# Minibinder design review: transposase IS200-like domain-containing protein

The target is a transposase IS200-like domain-containing protein from Bacillota.

Target sequence: MARQKRLKSESGYYHIMMRGNERRDIFLDDQDKIRFIETISEKKQEDRFYLHAFCLMDNHIHLMVSEGTEDIATVIKRIAVSYVYYFNKKYKRVGHLFQDRYRSEVVEDDRYVLALARYIHNNPVKAGLTKTAGEYRWSSYICYIDEKQYLNKILDKQIILAMFSEDKEKAKKLYKEFMNKENDDQFIDLQEEKQIMDEEEAKLLFKQLSAGQGENKEIIREFKQKTNLSLRQIAAIAGISKDKVNKFLKDD

Starting binder: MRWPRFNLLVNRGDSPSTIRDLLRLAVKIDNGDDDDVVFDDDDVIVEEQETDSEVVVILLVDARLRR

Modelled complex:
């Protein structure tokens, strides 16, 4: 199957997920995570890109970045090449460490920026590594609530905090509250790997969506987003032609 | 010469080598240069900070730069 072209963000903001091959751990000790942060700092010089949030998990990395003087694909390649050289040398490996393509999601909406920041910073809590986001040393969350953290020099947190308040102390308090709200934030990187919904689950979801208020176009779009089913599968479950499904999913 | 302080999130069980590596990273980020960072275990002053209702151990570690 031919590779899909990555979407280009009109805002210049991206959610990047980098995952180890076969879900391999890409960080085996604390020094490895320290080296990756050092690599980010080196590659960020001269406004090449801006870093808004990050989280280093043992087998994958989440970044929220925006473009500076270099395009995001070039930035990610430079980071990956530098880190892979270090990792392979340290552990006597050859070959690829990361999946062939990093995963990216464009961020065009302020609400998505906020939800993405919460998603990235809550990743360690959702994974059961810590009870609170502030306990995880390898994410940017602590920088959002503590101006004295050393990583603040490489973190560009103004856009997110300003959405809450011009008063920095109030913005931090509101962000902490936002972080603690119950949510079902879902982003393409983890949800794509979670499960392939079987046919019976898909039929149940469609029945639930159809019971709500909404037009057939809205129902079909939400169904496609939540399931990632083919047009043929959607048509079969929804009881309409594949041509109608295609028309409902087209941009206007 | 003034000795910079860095807020590091460290665990009580962290090895001295981990703390040194975090300090070198912090100095590099702060100054853009970590080539001259030298310290021994006696130069590390660990200070726990009280936070709000969340338990976050934020340790201040003093470092000396030597040339």
């Amino acid at each position: 199957m031919a590779r899909q072209k990555r979407l280009k963000s009109e805002s210049g903001y991206y959610h990047i997920m980098m995952r180890g091959n076969e879900r391999r751990d890409i960080f085996l000790d604390d020094q490895d995570k320290i080296r990756f942060i050092e690599t980010i700092s080196e590659k960020k010089q001269e406004d090449r890109f801006y870093l808004h949030a990050f989280c280093l998990m043992d087998n994958h990395i989440h970044l929220m970045v925006s473009e500076g003087t270099e395009d995001i694909a070039t930035v990610i390649k430079r980071i990956a090449v530098s880190y892979v050289y270090y990792f392979n040398k340290k552990y006597k490996r050859v070959g690829h460490l990361f999946q062939d393509r990093y995963r990216s999601e464009v961020v065009e909406d302020d609400r998505y920026v906020l939800a993405l920041a919460r998603y990235i910073h809550n990743n360690p809590v959702k994974a059961g590594l810590t009870k609170t986001a502030g306990e995880y040393r390898w994410s940017s969350y602590i920088c959002y609530i503590d101006e004295k953290q050393y990583l603040n020099k490489i973190l560009d947190k103004q856009i997110i905090l300003a959405m809450f308040s011009e008063d920095k102390e109030k913005a931090k308090k509101l962000y902490k509250e936002f972080m603690n709200k119950e949510n079902d934030d879902q982003f393409i990187d983890l949800q794509e790997e979670k499960q392939i919904m079987d046919e019976e689950e898909a039929k149940l979801l469609f029945k639930q969506l159809s019971a709500g208020q909404g037009e057939n176009k809205e129902i079909i779009r939400e169904f496609k987003q939540k399931t990632n089913l083919s047009l043929r599968q959607i048509a079969a479950i929804a009881g309409i032609s594949k041509d109608k499904v295609n028309k409902f999913l087209k941009d206007d | 010469m003034r000795w910079p302080r860095f807020n590091l999130l460290v665990n009580r069980g962290d090895s001295p080598s981990t703390i040194r590596d975090l300090l070198r990273l912090a100095v590099k980020i702060d100054n853009g240069d970590d080539d001259d960072v030298v310290f021994d275990d006696d130069d590390v002053i660990v200070e726990e900070q009280e936070t709000d209702s969340e338990v976050v151990v934020i340790l201040l570690v003093d470092a000396r730069l030597r040339r």

Binding has not been measured, and every structure and outcome described here is a computational prediction.

## 1. Lys28Arg + Ile29Leu

Lys28Arg + Ile29Leu, in the binder's helix, performs about the same in silico as the parent, meaning the best design so far, here the starting sequence. The changes preserve a positive charge and an aliphatic side chain, respectively. Neither design is placed reliably on the target, so contacts cannot be compared, and the parent stays.

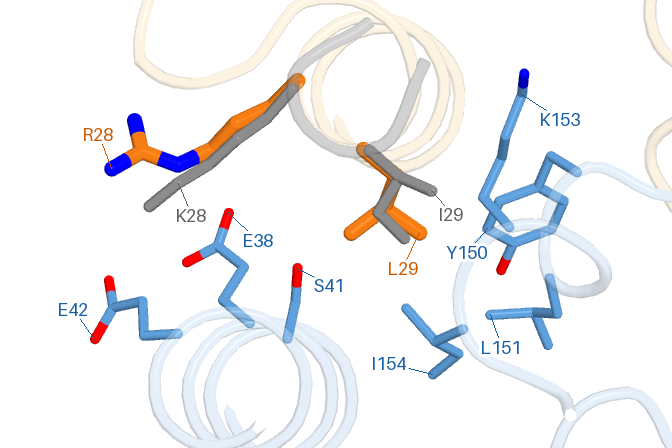
Lys28Arg + Ile29Leu with target Glu38, Glu42, Tyr150 and Ile154; old side chains are gray, new ones orange and target residues blue. Each close-up shows one of several predicted models, with close polar atoms joined by dashes; the description keeps to bonds found in a majority of the models.

## 2. Leu22Tyr

Leu22Tyr underperforms the parent in silico and is dropped. A larger aromatic side chain with a hydroxyl may fit this helix position poorly, but with the docking uncertain for both designs, no contact confirms that.

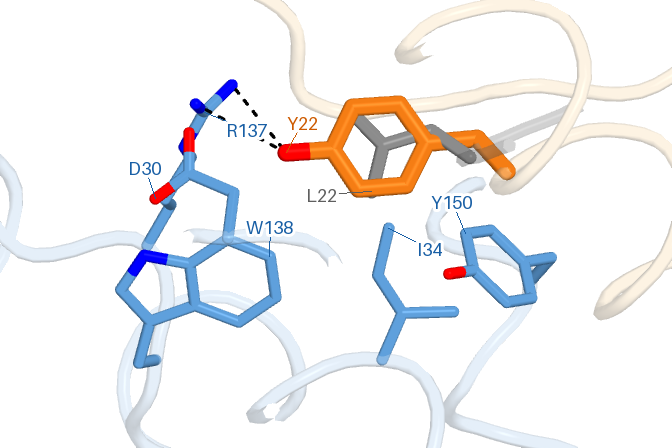
Leu22Tyr with target Asp30, Ile34, Arg137, Trp138 and Tyr150.

## 3. Ile29Glu

With Ile29Glu, the modelled interaction gets weaker, so isoleucine stays. The binding mode is unresolved before and after. Since the mutant carrying leucine here holds level, this helix position may prefer a hydrophobic side chain to a carboxylate.

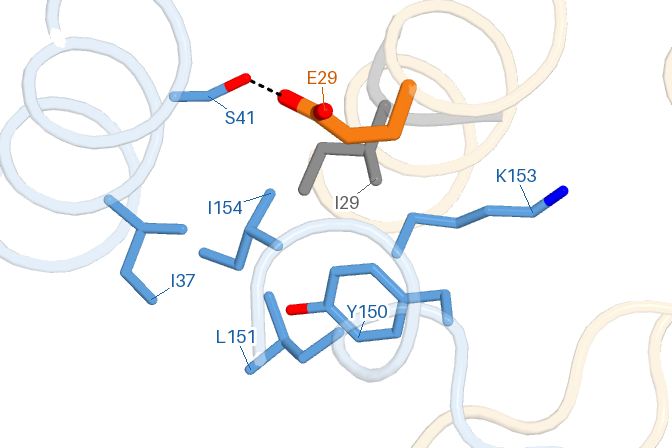
Ile29Glu with target Ile37, Ser41, Tyr150, Lys153 and Ile154.

## 4. Leu22Ala

Leu22Ala comes out behind in the prediction and is set aside. There are no dependable contacts to read, but both shrinking and enlarging binder Leu22 are unfavorable, which suggests that leucine's size and shape suit the position.

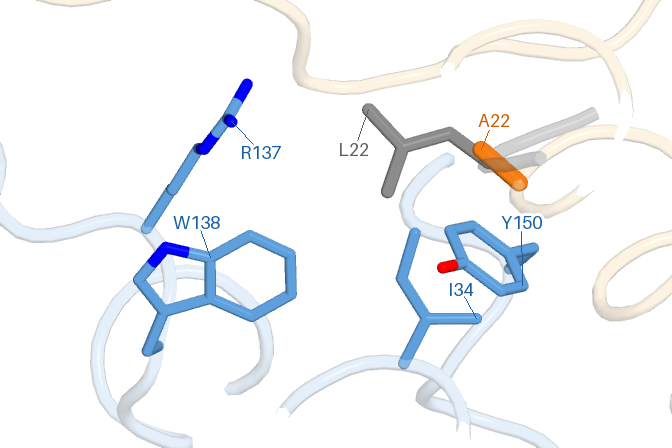
Leu22Ala with target Ile34, Arg137, Trp138 and Tyr150.

## 5. Asp14Leu + Leu25Gln

The modelled interaction weakens with Asp14Leu + Leu25Gln, and neither change is kept. A binder loop loses a negative charge while the helix trades a hydrophobic side chain for an amide. Either could be responsible, and neither design docks clearly enough to offer a clue.

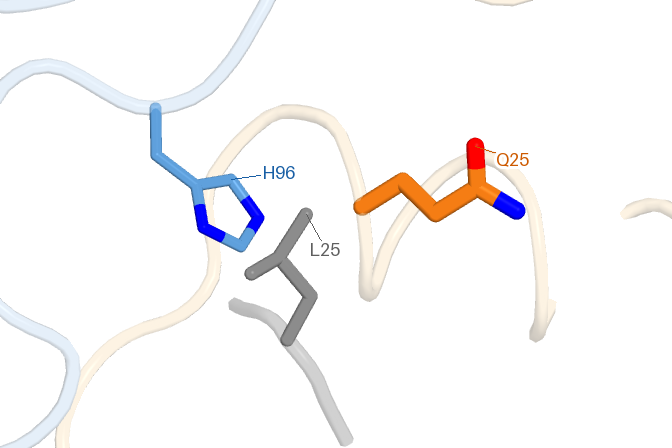
Leu25Gln with target His96, the parent superimposed on the mutant's pose.

## 6. Asn11Gln

Asn11Gln comes out level with the parent in the prediction and is not adopted. It lengthens a side chain on the binder's first strand by a methylene and keeps the amide. The binder's placement remains uncertain.

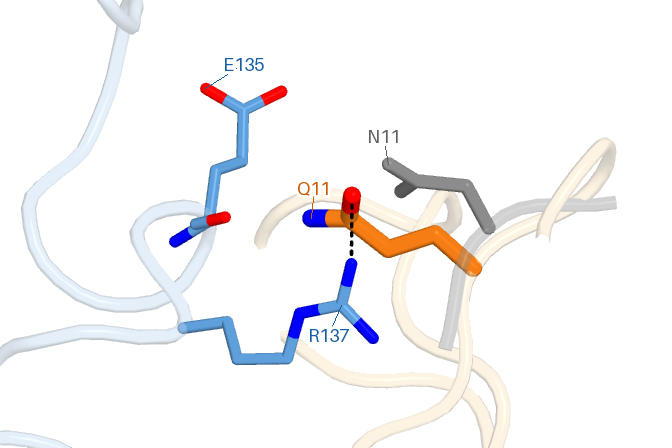
Asn11Gln with target Glu135 and Arg137.

## 7. Phe6Leu + Leu8Lys

The double mutant Phe6Leu + Leu8Lys underperforms in silico, leaving the parent in place. The first strand loses an aromatic ring and gains a charge. Reduced hydrophobic surface is a possible cause, though there is no trustworthy complex to check and the changes are not separated.

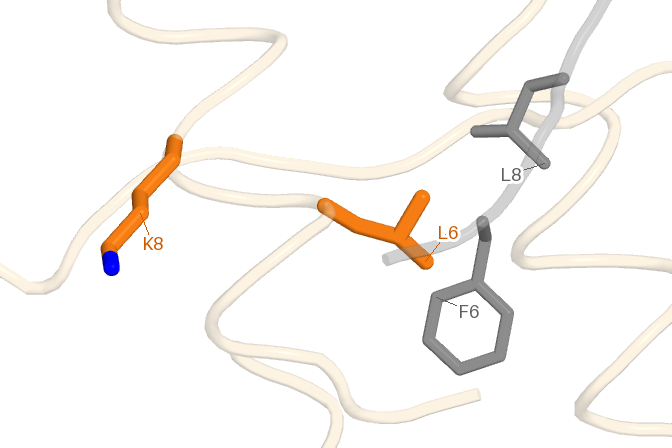
Phe6Leu + Leu8Lys, the parent superimposed on the mutant's pose, with no target residue near enough to draw.

## 8. Phe6Tyr

Phe6Tyr leaves the modelled interaction essentially unchanged, and phenylalanine stays. Adding a hydroxyl to the ring appears tolerated on this strand, although the model still finds no settled position for the binder.

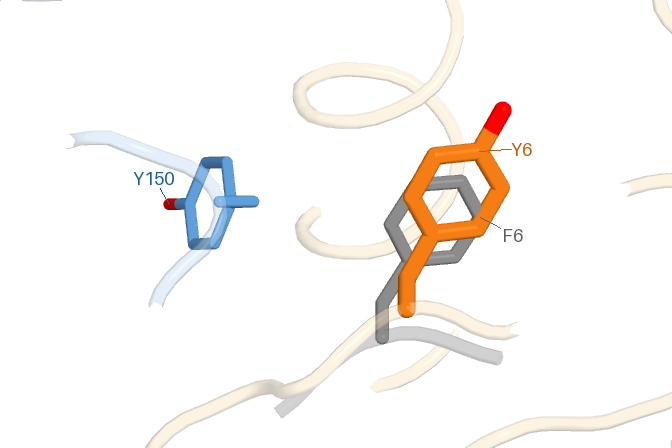
Phe6Tyr with target Tyr150.

## 9. Asp33Gly

Asp33Gly outperforms the starting design in silico and becomes the parent. The binder now has a well-defined place on the target, with its first strand running along target Lys148 to Tyr150 and its helix reaching from target Gln31 to Ile154.

Binder Gly33 lies in a loop and makes no consistent contact with the target, so the benefit is probably indirect. Glycine may allow a more favorable turn after the helix, or removing a charge from a run of aspartates may ease repulsion.

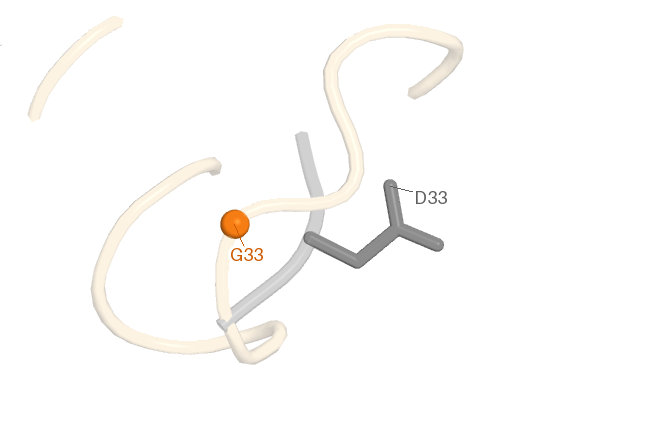
Asp33Gly, the previous binder superimposed on the mutant's pose, with no target residue near enough to draw.

## 10. Asp21Asn + Ala26Leu

Under Asp21Asn + Ala26Leu, the modelled interface deteriorates sharply, and the pair is discarded. In the parent's helix, Asp21 touches and hydrogen-bonds to target Gln31, while Ala26 rests against target Tyr150. The mutant no longer docks reliably.

Leucine may be too large for the space beside that ring, whereas asparagine could in principle still form a hydrogen bond. Crowding is therefore a plausible explanation, but this mutant does not isolate it.

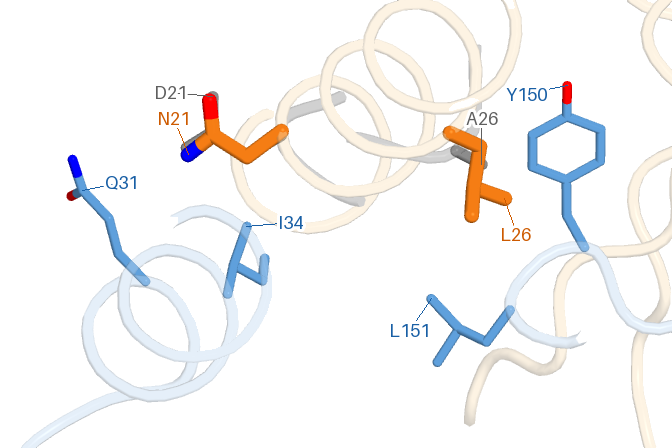
Asp21Asn + Ala26Leu with target Gln31, Ile34, Tyr150 and Leu151.

## 11. Ile29Leu

On its own, Ile29Leu roughly matches the parent in silico and is not carried forward. Leucine keeps isoleucine's contacts with target Tyr150, Lys153 and Ile154 but loses target Ser41. Next door, binder Asp30 exchanges a backbone hydrogen bond to target Lys153 for a packing contact. This largely nonpolar patch seems to accept either branching pattern.

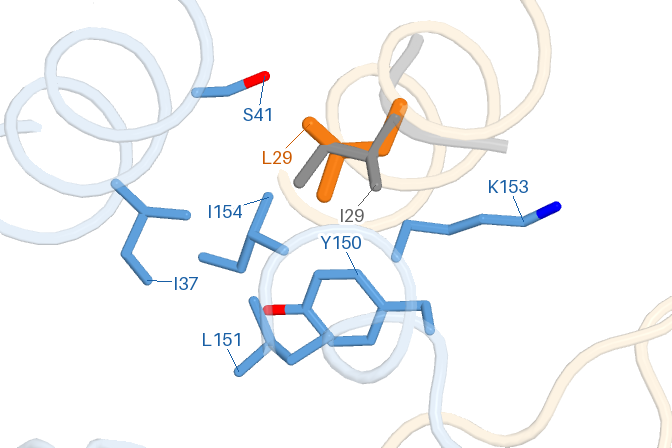
Ile29Leu with target Ser41, Tyr150, Lys153 and Ile154.

## 12. Ala26Ser

Ala26Ser falls far behind in the prediction, so alanine stays. The parent's methyl group lies against target Tyr150, and with serine the whole binder loses its defined placement. A likely reason is that the hydroxyl enters a snug, nonpolar site with no partner to compensate for shedding water. Such a site would also be consistent with the result for the leucine-containing mutant 10.

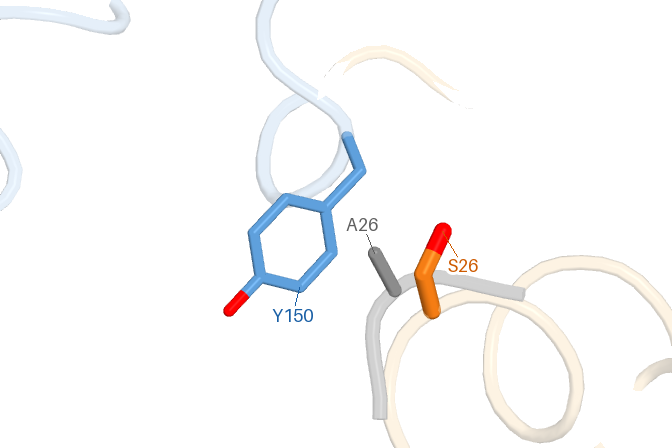
Ala26Ser with target Tyr150.

## 13. Asn7Tyr

The modelled interaction is about as strong with Asn7Tyr as without it, and the parent is retained. Tyrosine gives up asparagine's hydrogen bond to target Asp146. It keeps the contacts with target Lys148 and Gln149, along with the backbone-to-backbone hydrogen bonds to target Lys148 and Tyr150. This part of the first strand thus appears to rely more on main-chain pairing than on the amide.

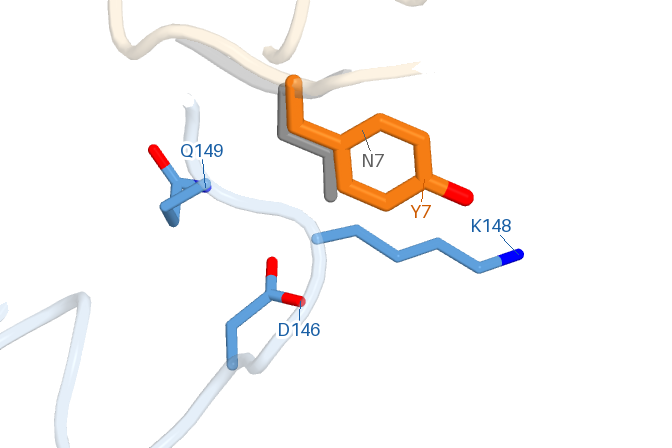
Asn7Tyr with target Asp146, Lys148 and Gln149.

## 14. Ile29Gln

Ile29Gln makes the modelled interaction much weaker and is rejected. Isoleucine nestles among target Ser41, Tyr150, Lys153 and Ile154, whereas the glutamine mutant has no clear binding mode. With leucine tolerated and both glutamate and glutamine unfavorable, the simplest inference is that this position needs hydrophobic bulk.

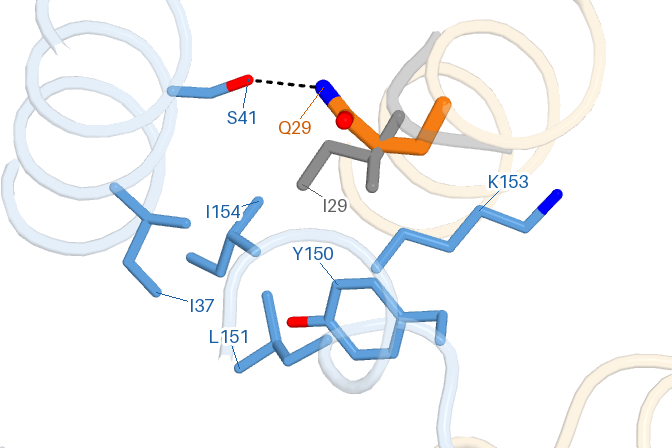
Ile29Gln with target Ser41, Tyr150, Lys153 and Ile154.

## 15. Asp40Glu + Gln49Lys

With Asp40Glu + Gln49Lys, the modelled interface improves greatly, and both changes join Gly33 in the new parent. Neither loop position holds a contact with the target before or after. Elsewhere, binder Asn7 gains packing against target Asp146, and binder Val56 against target Glu135. The backbone hydrogen bond from binder Leu9 to target Arg137 disappears, as does the hydrogen bond from binder Asp21 to target Gln31.

These shifts do not readily explain so large a gain. Lysine might ease repulsion in an acidic stretch of the binder, but neither change can be credited alone.

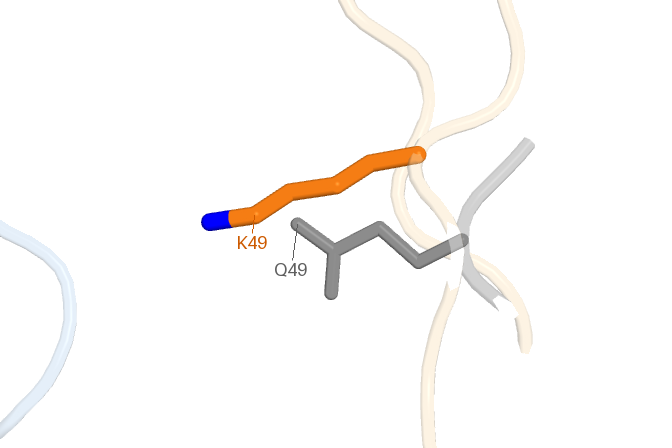
Gln49Lys, the previous binder superimposed on the mutant's pose, with no target residue near enough to draw.

## 16. Asn7Val + Ala26Ser

Asn7Val + Ala26Ser underperforms by a wide margin in silico and is dropped. Valine keeps the backbone pairing and packing with target Lys148, but loses the backbone hydrogen bond to target Tyr150 and the contacts with target Asp146 and Gln149. Binder Ser26 still touches target Tyr150, while binder Val56 parts from target Glu135.

Ala26Ser alone is very costly in the previous parent, so it could account for much of this result. The reduced strand pairing may contribute, but valine's share is unknown.

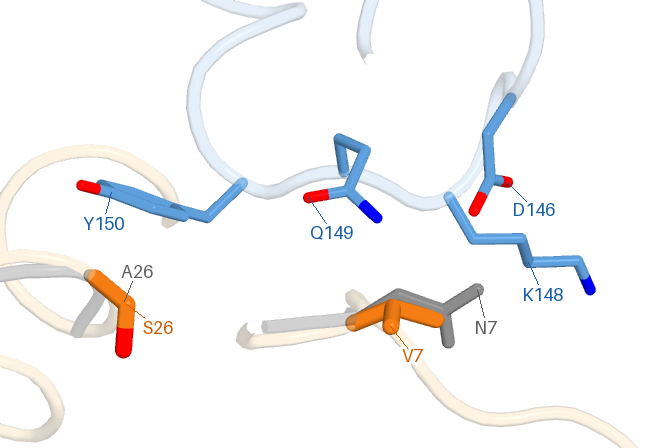
Asn7Val + Ala26Ser with target Asp146, Lys148, Gln149 and Tyr150.

## 17. Glu54Asp + Ala63Val

Glu54Asp + Ala63Val comes out ahead in the prediction, and both changes are kept. Binder position 54, in a loop, and position 63, on the third strand, have no persistent target contact in either design. Binder Asp21 regains its hydrogen bond to target Gln31, and binder Leu22 loses contact with target Arg137.

Valine favors strands and aspartate suits many turns, so the pair may steady the binder's fold. The contacts do not establish the cause or which change matters.

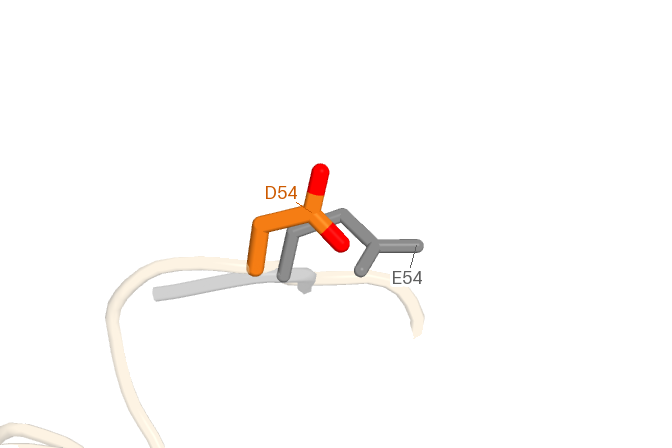
Glu54Asp, with no target residue near enough to draw.

## The resulting design

Mutant 17 is the best overall. It carries Asp33Gly + Asp40Glu + Gln49Lys + Glu54Asp + Ala63Val, far outperforms the starting design in silico, and has a confidently predicted interface.

Final binder: MRWPRFNLLVNRGDSPSTIRDLLRLAVKIDNGGDDDVVFEDDDVIVEEKETDSDVVVILLVDVRLRR

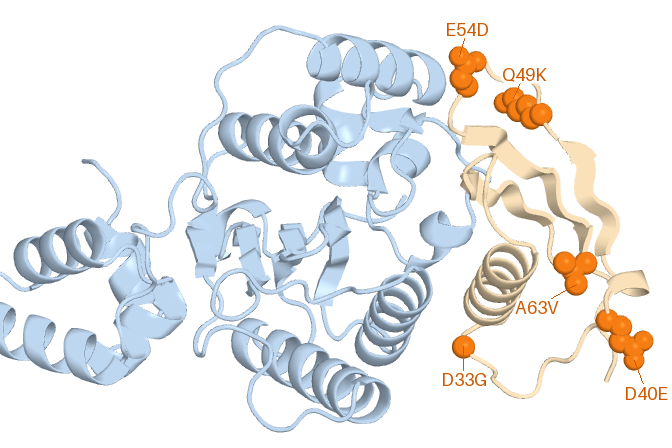
The whole final complex, with the target pale blue, the binder pale orange and side chains that differ from the start as orange spheres.

## What the predictions favor against this target

The predictions favor a hydrophobic helix face against target Tyr150 and the surface around target Ile34, Ile37, Trp138 and Ile154. Binder position 26 does best with small, nonpolar alanine, and position 29 with isoleucine or leucine. Leucine is preferred at position 22, where it meets target Ile34 and Trp138. Binder Leu25 spans target Ile34, Ile37, Glu38 and Tyr150, although it is never changed alone.

On the binder's first strand, Phe6 and Leu8 also touch target Tyr150, and Leu9 meets target Arg137 and Ile142. Position 7 pairs through its backbone with target Lys148 and Tyr150, and accepts asparagine or tyrosine.

Polar contacts surround this core. Salt bridges join binder Asp14 to target Arg137, binder Lys28 to target Glu38 and Glu42, and binder Asp30 to target Lys153. Binder Asp21, Ser53 and the Gly32 backbone hydrogen-bond to target Gln31, Glu135 and Gln45, respectively. None of these is tested in isolation, nor is the possible repulsion between binder Asp14 and target Asp30, or binder Asp35 and target Glu38.

The predictions argue against polar side chains at binder positions 26 and 29, and against alanine or tyrosine at 22. Paired changes also cast doubt on added bulk at 26 and lost hydrophobicity at 8 or 25. Every retained change lies at a position without lasting target contact, so the predictions favor preserving the nonpolar core and strand pairing while adjusting the loops and strand that support them.